The target is cytochrome c4 from Gammaproteobacteria, a member of a family of haem-containing electron carriers. The sequence used here may represent a single domain of the protein.

Target sequence: MLCERSSAWFLSLFVASVSVLADEPTNYAASIQQNKRYQKLLAMCVACHGQDGTSPYPNIPNLKWQNPEYMVLQLEAFRSGERQDKTMSKVARLLSPEDIRRMSHYFASGGEN

The binder is a minibinder of 80 residues, with this starting sequence: GKAEEKEAKAFAKYLEKLSKDPEEYERFYKDFQQKIGAKLAPHPPTSPAAKLYREAHESLSRRDFEGFAKAYLALRRLLQ

The predicted pose of the binder on its target:
């Protein structure tokens, strides 16, 4: 019983850690993979639109503080072809719906999330 | 019309003066994007309202206050 209590405490800590990791290895690995993919996609956006969405180029619109629901709809419109632009249509087709939502909130916050 | 053009020119002059105060300009810029952008959600991207919003936003981003004022005032009238 003392061994079980000590094992239960360490097992509880280790099982909590292991349960989180053991029951989540595929979910955890998928989350890491999705975040890495997202960060590469975000870097692509930032290269033209600026780190916080303040574009360093006069012909590339700012995204900083733009309404996030509007940005989601425009990125979806680019992806579907409803809105067309040589560059943004190609970029939008690389984005999942989750990427679109995440990027829209990132720029709407002024690059703070 | 001539009245709309005069209103746009007056607004552009106001914005030019406002833009010399970075804090006030930032507040206007943020307010425009967040408030007007929210009203665009029900409008298709090919609609006159969506086209005017993009024209206004691009003009403001490059500090073209006359272009912004004309597009913004036209957009506001459509959205009322």

The site on the target comprises a loop running from Ser55 to Asn67, a helical stretch bearing Glu69, Tyr70, Leu73, Gln74 and Ala77, and, further along the chain, Glu82, Arg83 and Ala108. The binder faces it with its second and third helices and the loop between them. All structures and binding outcomes described here are computed from models of the complex, not measured. Each variant carries one replacement in the binder and is compared with the incumbent, the best design up to that point.

The first replacement, Ala41→Arg, alters a residue of the second helix that only grazes the target's Leu73. The variant underperforms the starting design by a wide margin in silico. No reliable bound arrangement emerges, possibly because a long, charged side chain cannot be accommodated so near the target's helix.

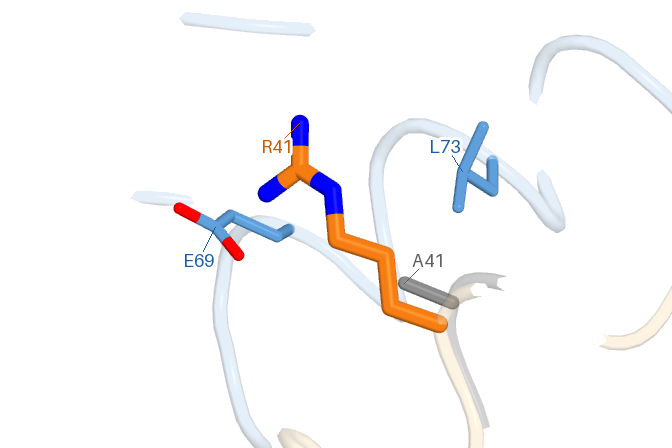
Ala41→Arg laid onto the earlier design's pose near Glu69 and Leu73, with the old side chain in gray, the new one in orange and target residues in blue. Dashes in these pictures mark polar contacts in a single prediction; the text follows the consensus of the predictions, so the two can differ.

In the third helix, His57→Glu changes a residue that rests against the target's Asn62. The modelled interaction gets much weaker, and the binder can no longer be placed with confidence. A negative charge may be poorly tolerated beside this part of the target's loop.

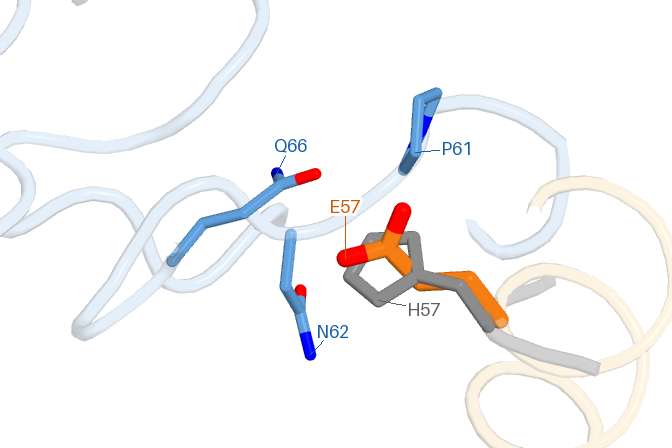
His57→Glu superimposed on the earlier pose, beside the target's Pro61, Asn62 and Gln66.

Arg54, on the same helix, packs against the target's Arg83 despite their like charges. The variant Arg54→Ala scores far below the incumbent and yields no dependable pose. Alanine removes any repulsion but also most of the side chain, so the packing may be worth more than the proximity of the charges costs.

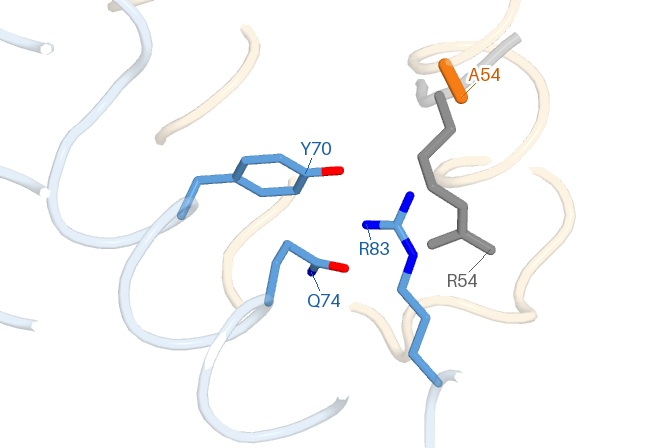
Arg54→Ala with the target's Tyr70, Gln74 and Arg83.

Arg54→Val puts a branched hydrophobic residue in place of the same contact with Arg83. It too underperforms heavily in silico, again without a credible complex. Both replacements are short and uncharged, which suggests that the position needs the reach of arginine, its guanidinium group, or both. Such flat groups can stack on one another even though both are positive.

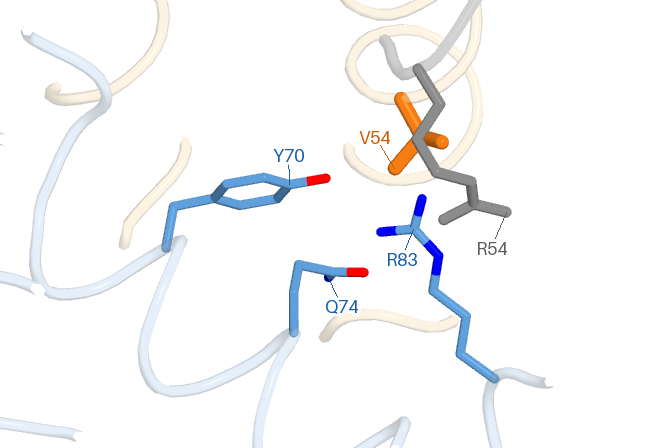
Arg54→Val with the target's Tyr70, Gln74 and Arg83.

Ala38→Leu enlarges a residue of the second helix that lies just within reach of the target's Asn67. This variant scores below the incumbent. The leucine does pack against Asn67, but covering a polar amide with a hydrophobic group may bring too little to pay for the added bulk.

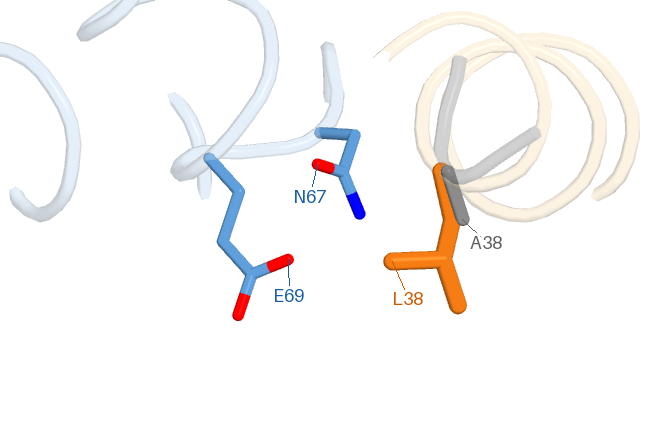
Ala38→Leu near the target's Asn67 and Glu69.

The binder's Ser61, in the third helix, makes only marginal contact with the target's Asn62. With Ser61→Asn the modelled interaction gets stronger, and the variant becomes the incumbent. The new side chain forms a hydrogen bond to Asn62, probably because the amide extends to a partner that the short serine hardly reaches.

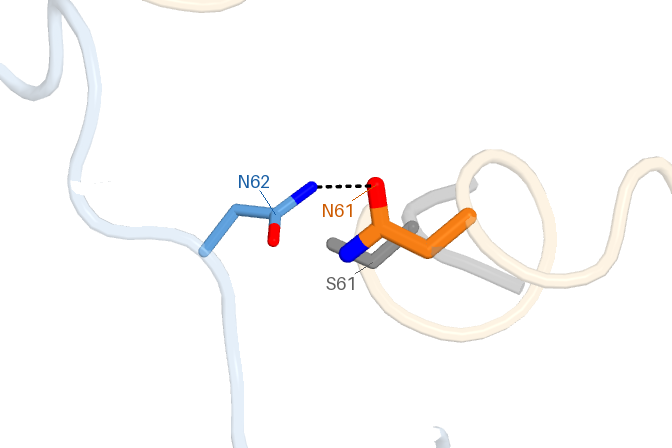
Ser61→Asn next to the target's Asn62.

Glu26→Asp shortens a side chain of the second helix that lies against the target's Trp65. The variant scores about level with the incumbent and is not carried forward. Aspartate still packs on the tryptophan, so the contact seems not to depend on the extra methylene group.

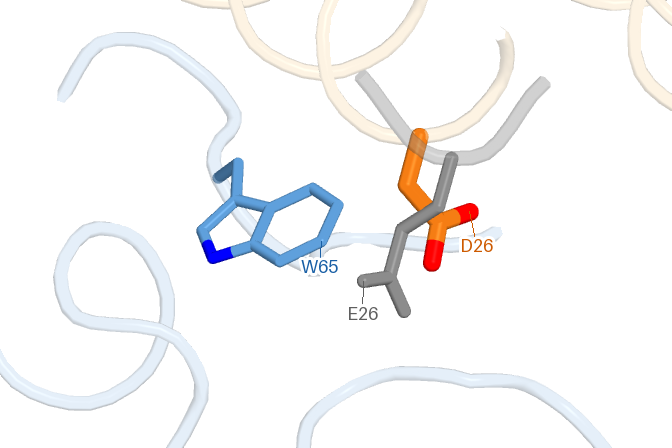
Glu26→Asp against the target's Trp65.

His57→Gln returns to the binder histidine that packs on the target's Asn62. This variant outperforms the incumbent in silico and takes its place, so the design now carries Asn61 and Gln57. The glutamine merely brushes the target's Gln66, and the binder's Gln33 ceases to pack on that residue, so the contacts do not explain the gain. Glutamine and glutamate are nearly the same shape, however, and their opposite outcomes point to charge as the likely problem with His57→Glu.

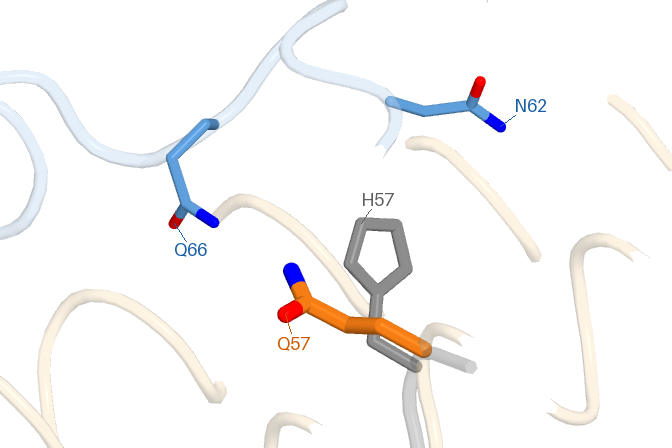
His57→Gln with the target's Asn62 and Gln66.

Gln33, in the second helix, packs on the target's Trp65 and hydrogen-bonds to the backbone of its Lys64. Gln33→Glu scores far below the incumbent, and no trustworthy pose is found. Glutamate keeps the shape of glutamine but adds a charge, which is probably costly to shield from water against the tryptophan and the neighbouring backbone.

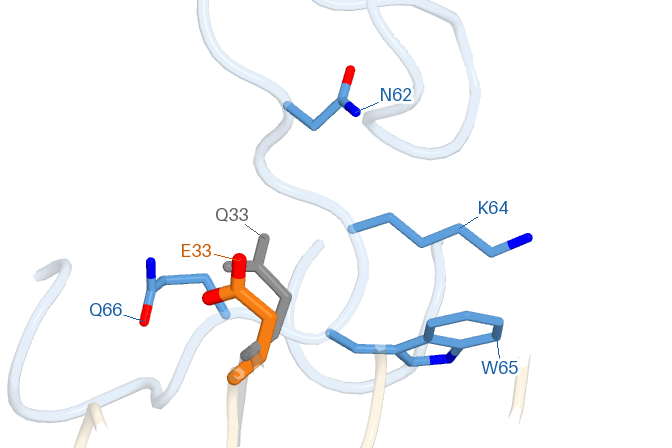
Gln33→Glu laid onto the earlier pose, among the target's Asn62, Lys64, Trp65 and Gln66.

A turn earlier in that helix, Tyr29→Asn replaces an aromatic residue that both hydrogen-bonds to the target's Asn62 and packs on its Trp65. The modelled interaction becomes far weaker. Asparagine still touches Trp65, but the bond to Asn62 is gone, as is the one from the binder's Gln33 to the Lys64 backbone. Elsewhere, the binder's Glu26 gains a salt bridge with the target's Lys64, and its Asn61 a hydrogen bond to the backbone of the target's Pro58. These evidently do not compensate. Tyrosine probably suits the position because its ring offers a broad packing surface while holding a hydroxyl out to Asn62.

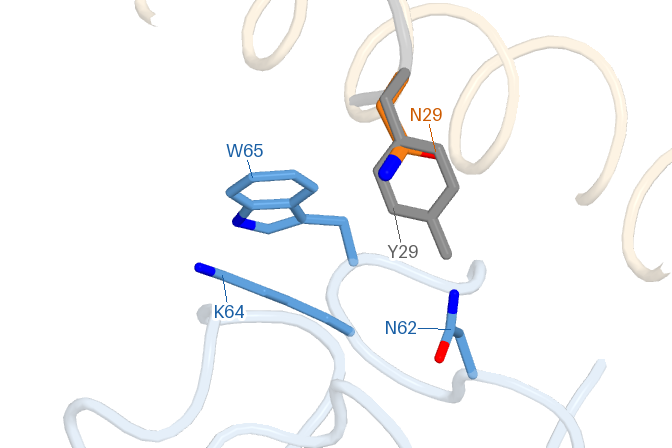
Tyr29→Asn with the target's Asn62, Lys64 and Trp65.

Gly37→Val adds a side chain where the second helix passes the target's Gln66, Asn67 and Tyr70, touching each only lightly. The variant underperforms severely in silico and has no convincing bound pose. The slight contacts of glycine may reflect a close approach of the helix rather than spare room, in which case a branched side chain would push the partners apart.

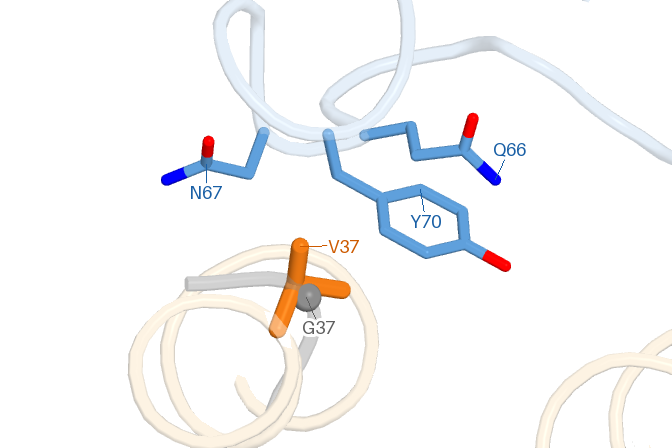
Gly37→Val facing the target's Gln66, Asn67 and Tyr70.

In the binder's connecting loop, Pro44 skims the target's Glu82. The variant Pro44→Gln scores below the incumbent. Glutamine makes no closer contact with Glu82, while further away the binder's Gln33 regains its packing on Gln66 and its Gln34 loses a contact with Trp65. Proline may help by stiffening the loop, although the local contacts do not establish a cause.

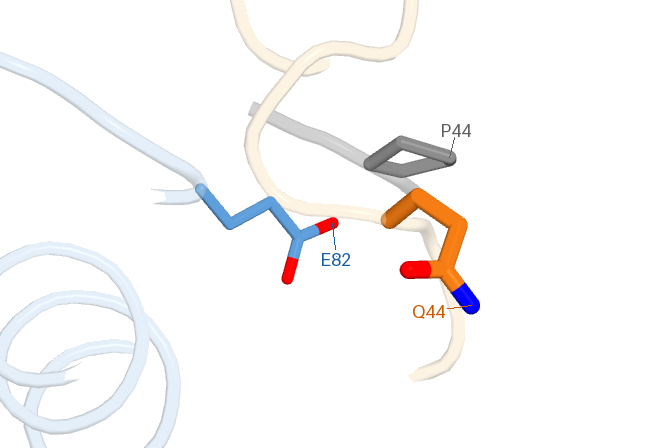
Pro44→Gln near the target's Glu82.

Ala38→Tyr places an aromatic ring at the position that lightly touches the target's Asn67. The modelled interaction gets weaker. For all its size, the tyrosine scarcely meets Asn67, and the binder's Gln34 no longer packs on Trp65. Together with the leucine variant, this suggests that bulk at position 38 finds no useful partner and may disturb the seating of the helix.

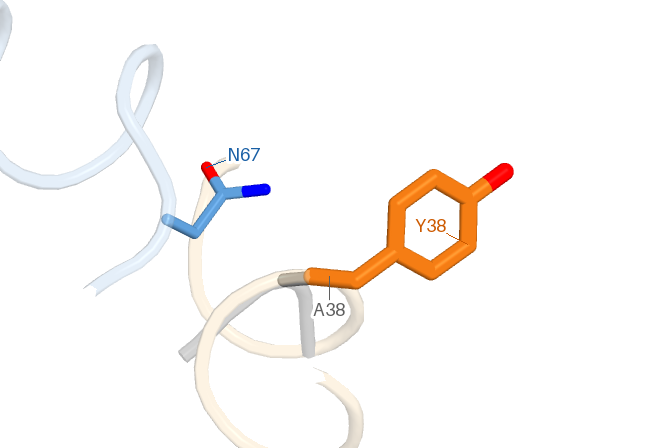
Ala38→Tyr near the target's Asn67.

Lys30→Asp shortens and reverses the charge of another second-helix residue that packs on the target's Trp65. The variant falls far below the incumbent in silico, with the binder's placement left uncertain. Lysine can lay its long aliphatic chain along an indole ring and present a positive charge to its face. Aspartate can do neither, though this replacement cannot separate the effects of length and charge.

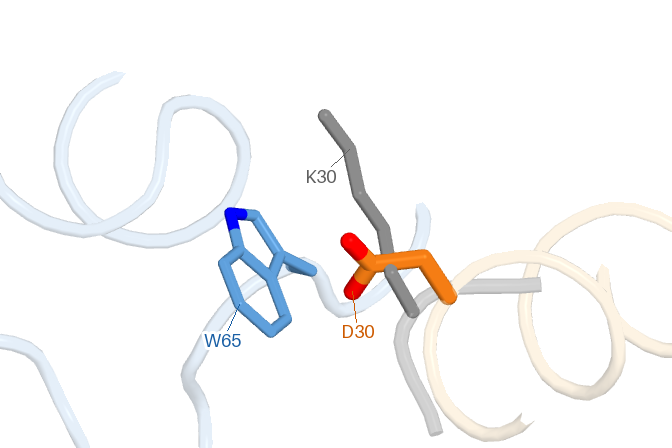
Lys30→Asp superimposed on the earlier pose, by the target's Trp65.

Gln33→Met exchanges the amide that bonds to the target's Lys64 backbone and packs on Trp65 for a nonpolar side chain of similar length. The variant outperforms the incumbent in silico and replaces it, with Met33 joining Asn61 and Gln57. Methionine gives up the hydrogen bond but packs on both Trp65 and Gln66. Since methionine scores above glutamine and glutamate far below it, the position appears to value uncharged packing more than the backbone bond.

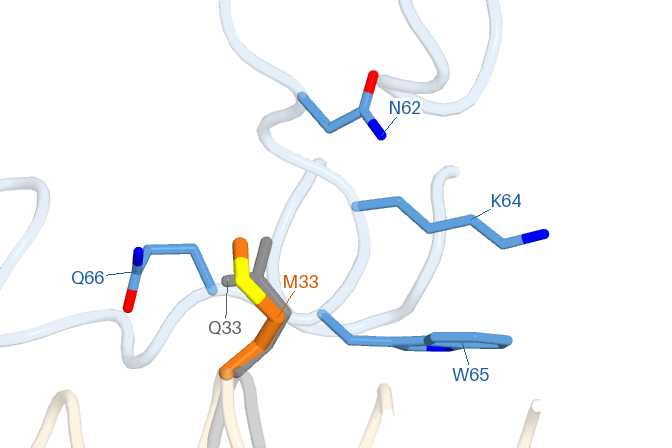
Gln33→Met among the target's Asn62, Lys64, Trp65 and Gln66.

Asn61→Gln lengthens the binder side chain that by now both packs on and hydrogen-bonds to the target's Asn62. It scores above the incumbent and is retained. The glutamine forms hydrogen bonds to the backbone of the target's Tyr57, Ile60 and Asn62, and packs against the target's Pro61 and Asn62. The progression from serine through asparagine to glutamine suggests that reach matters here, with the longer amide able to meet exposed backbone groups within the loop.

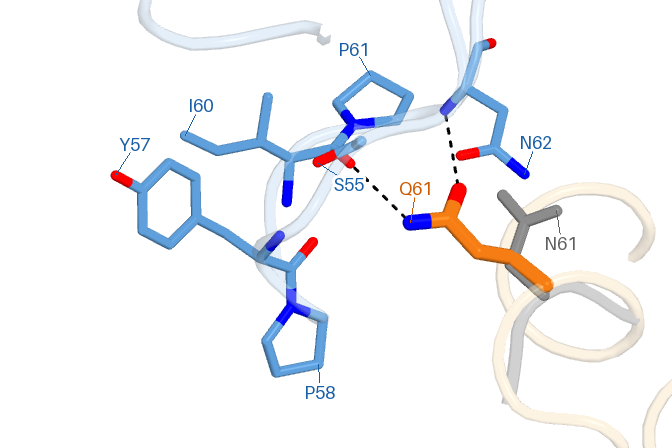
Asn61→Gln with the target's loop residues Ser55, Tyr57, Pro58, Ile60, Pro61 and Asn62.

This variant is the best design overall. It differs from the start by Gln33→Met, His57→Gln and Ser61→Gln, the last reached by way of asparagine. It scores far above the starting design, and its interface is predicted with confidence.

Final sequence: GKAEEKEAKAFAKYLEKLSKDPEEYERFYKDFMQKIGAKLAPHPPTSPAAKLYREAQESLQRRDFEGFAKAYLALRRLLQ

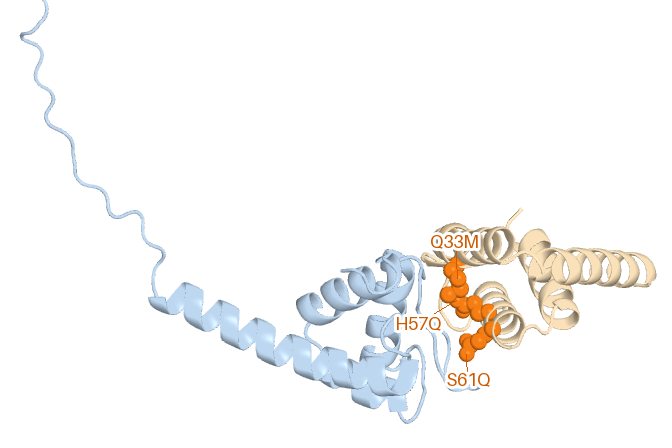
The whole final complex, with the target in pale blue, the binder in pale orange and the side chains that differ from the start as orange spheres.

Taken together, the predictions favor a binder that surrounds the target's Trp65 with packing side chains and offers neutral hydrogen-bonding groups to the loop around its Asn62. Binder positions 26, 29, 30, 33 and 34 cover the tryptophan. The models prefer tyrosine at 29, which also bonds to Asn62, lysine over aspartate at 30, and flexible, nonpolar methionine at 33, while 26 accepts either acidic residue. On the third helix they favor a long amide at 61 to reach the loop backbone, neutral glutamine at 57, and arginine at 54 against the target's Arg83. The binder's Leu40, Ala41 and Tyr53 pack on the target's Tyr70, with Tyr53 also bonding to Gln66, and its Pro45 rests on Glu82 and Arg83. The preferences of positions 34, 40, 45 and 53 remain untested.

The predictions disfavor acidic residues at binder positions 30, 33 and 57, short side chains at 29 and 54, and the exchange of Pro44 for glutamine. They also favor keeping Gly37, Ala38 and Ala41 small, since every enlargement tried there weakens the modelled interaction, even though these residues start out with only slight contact with the target.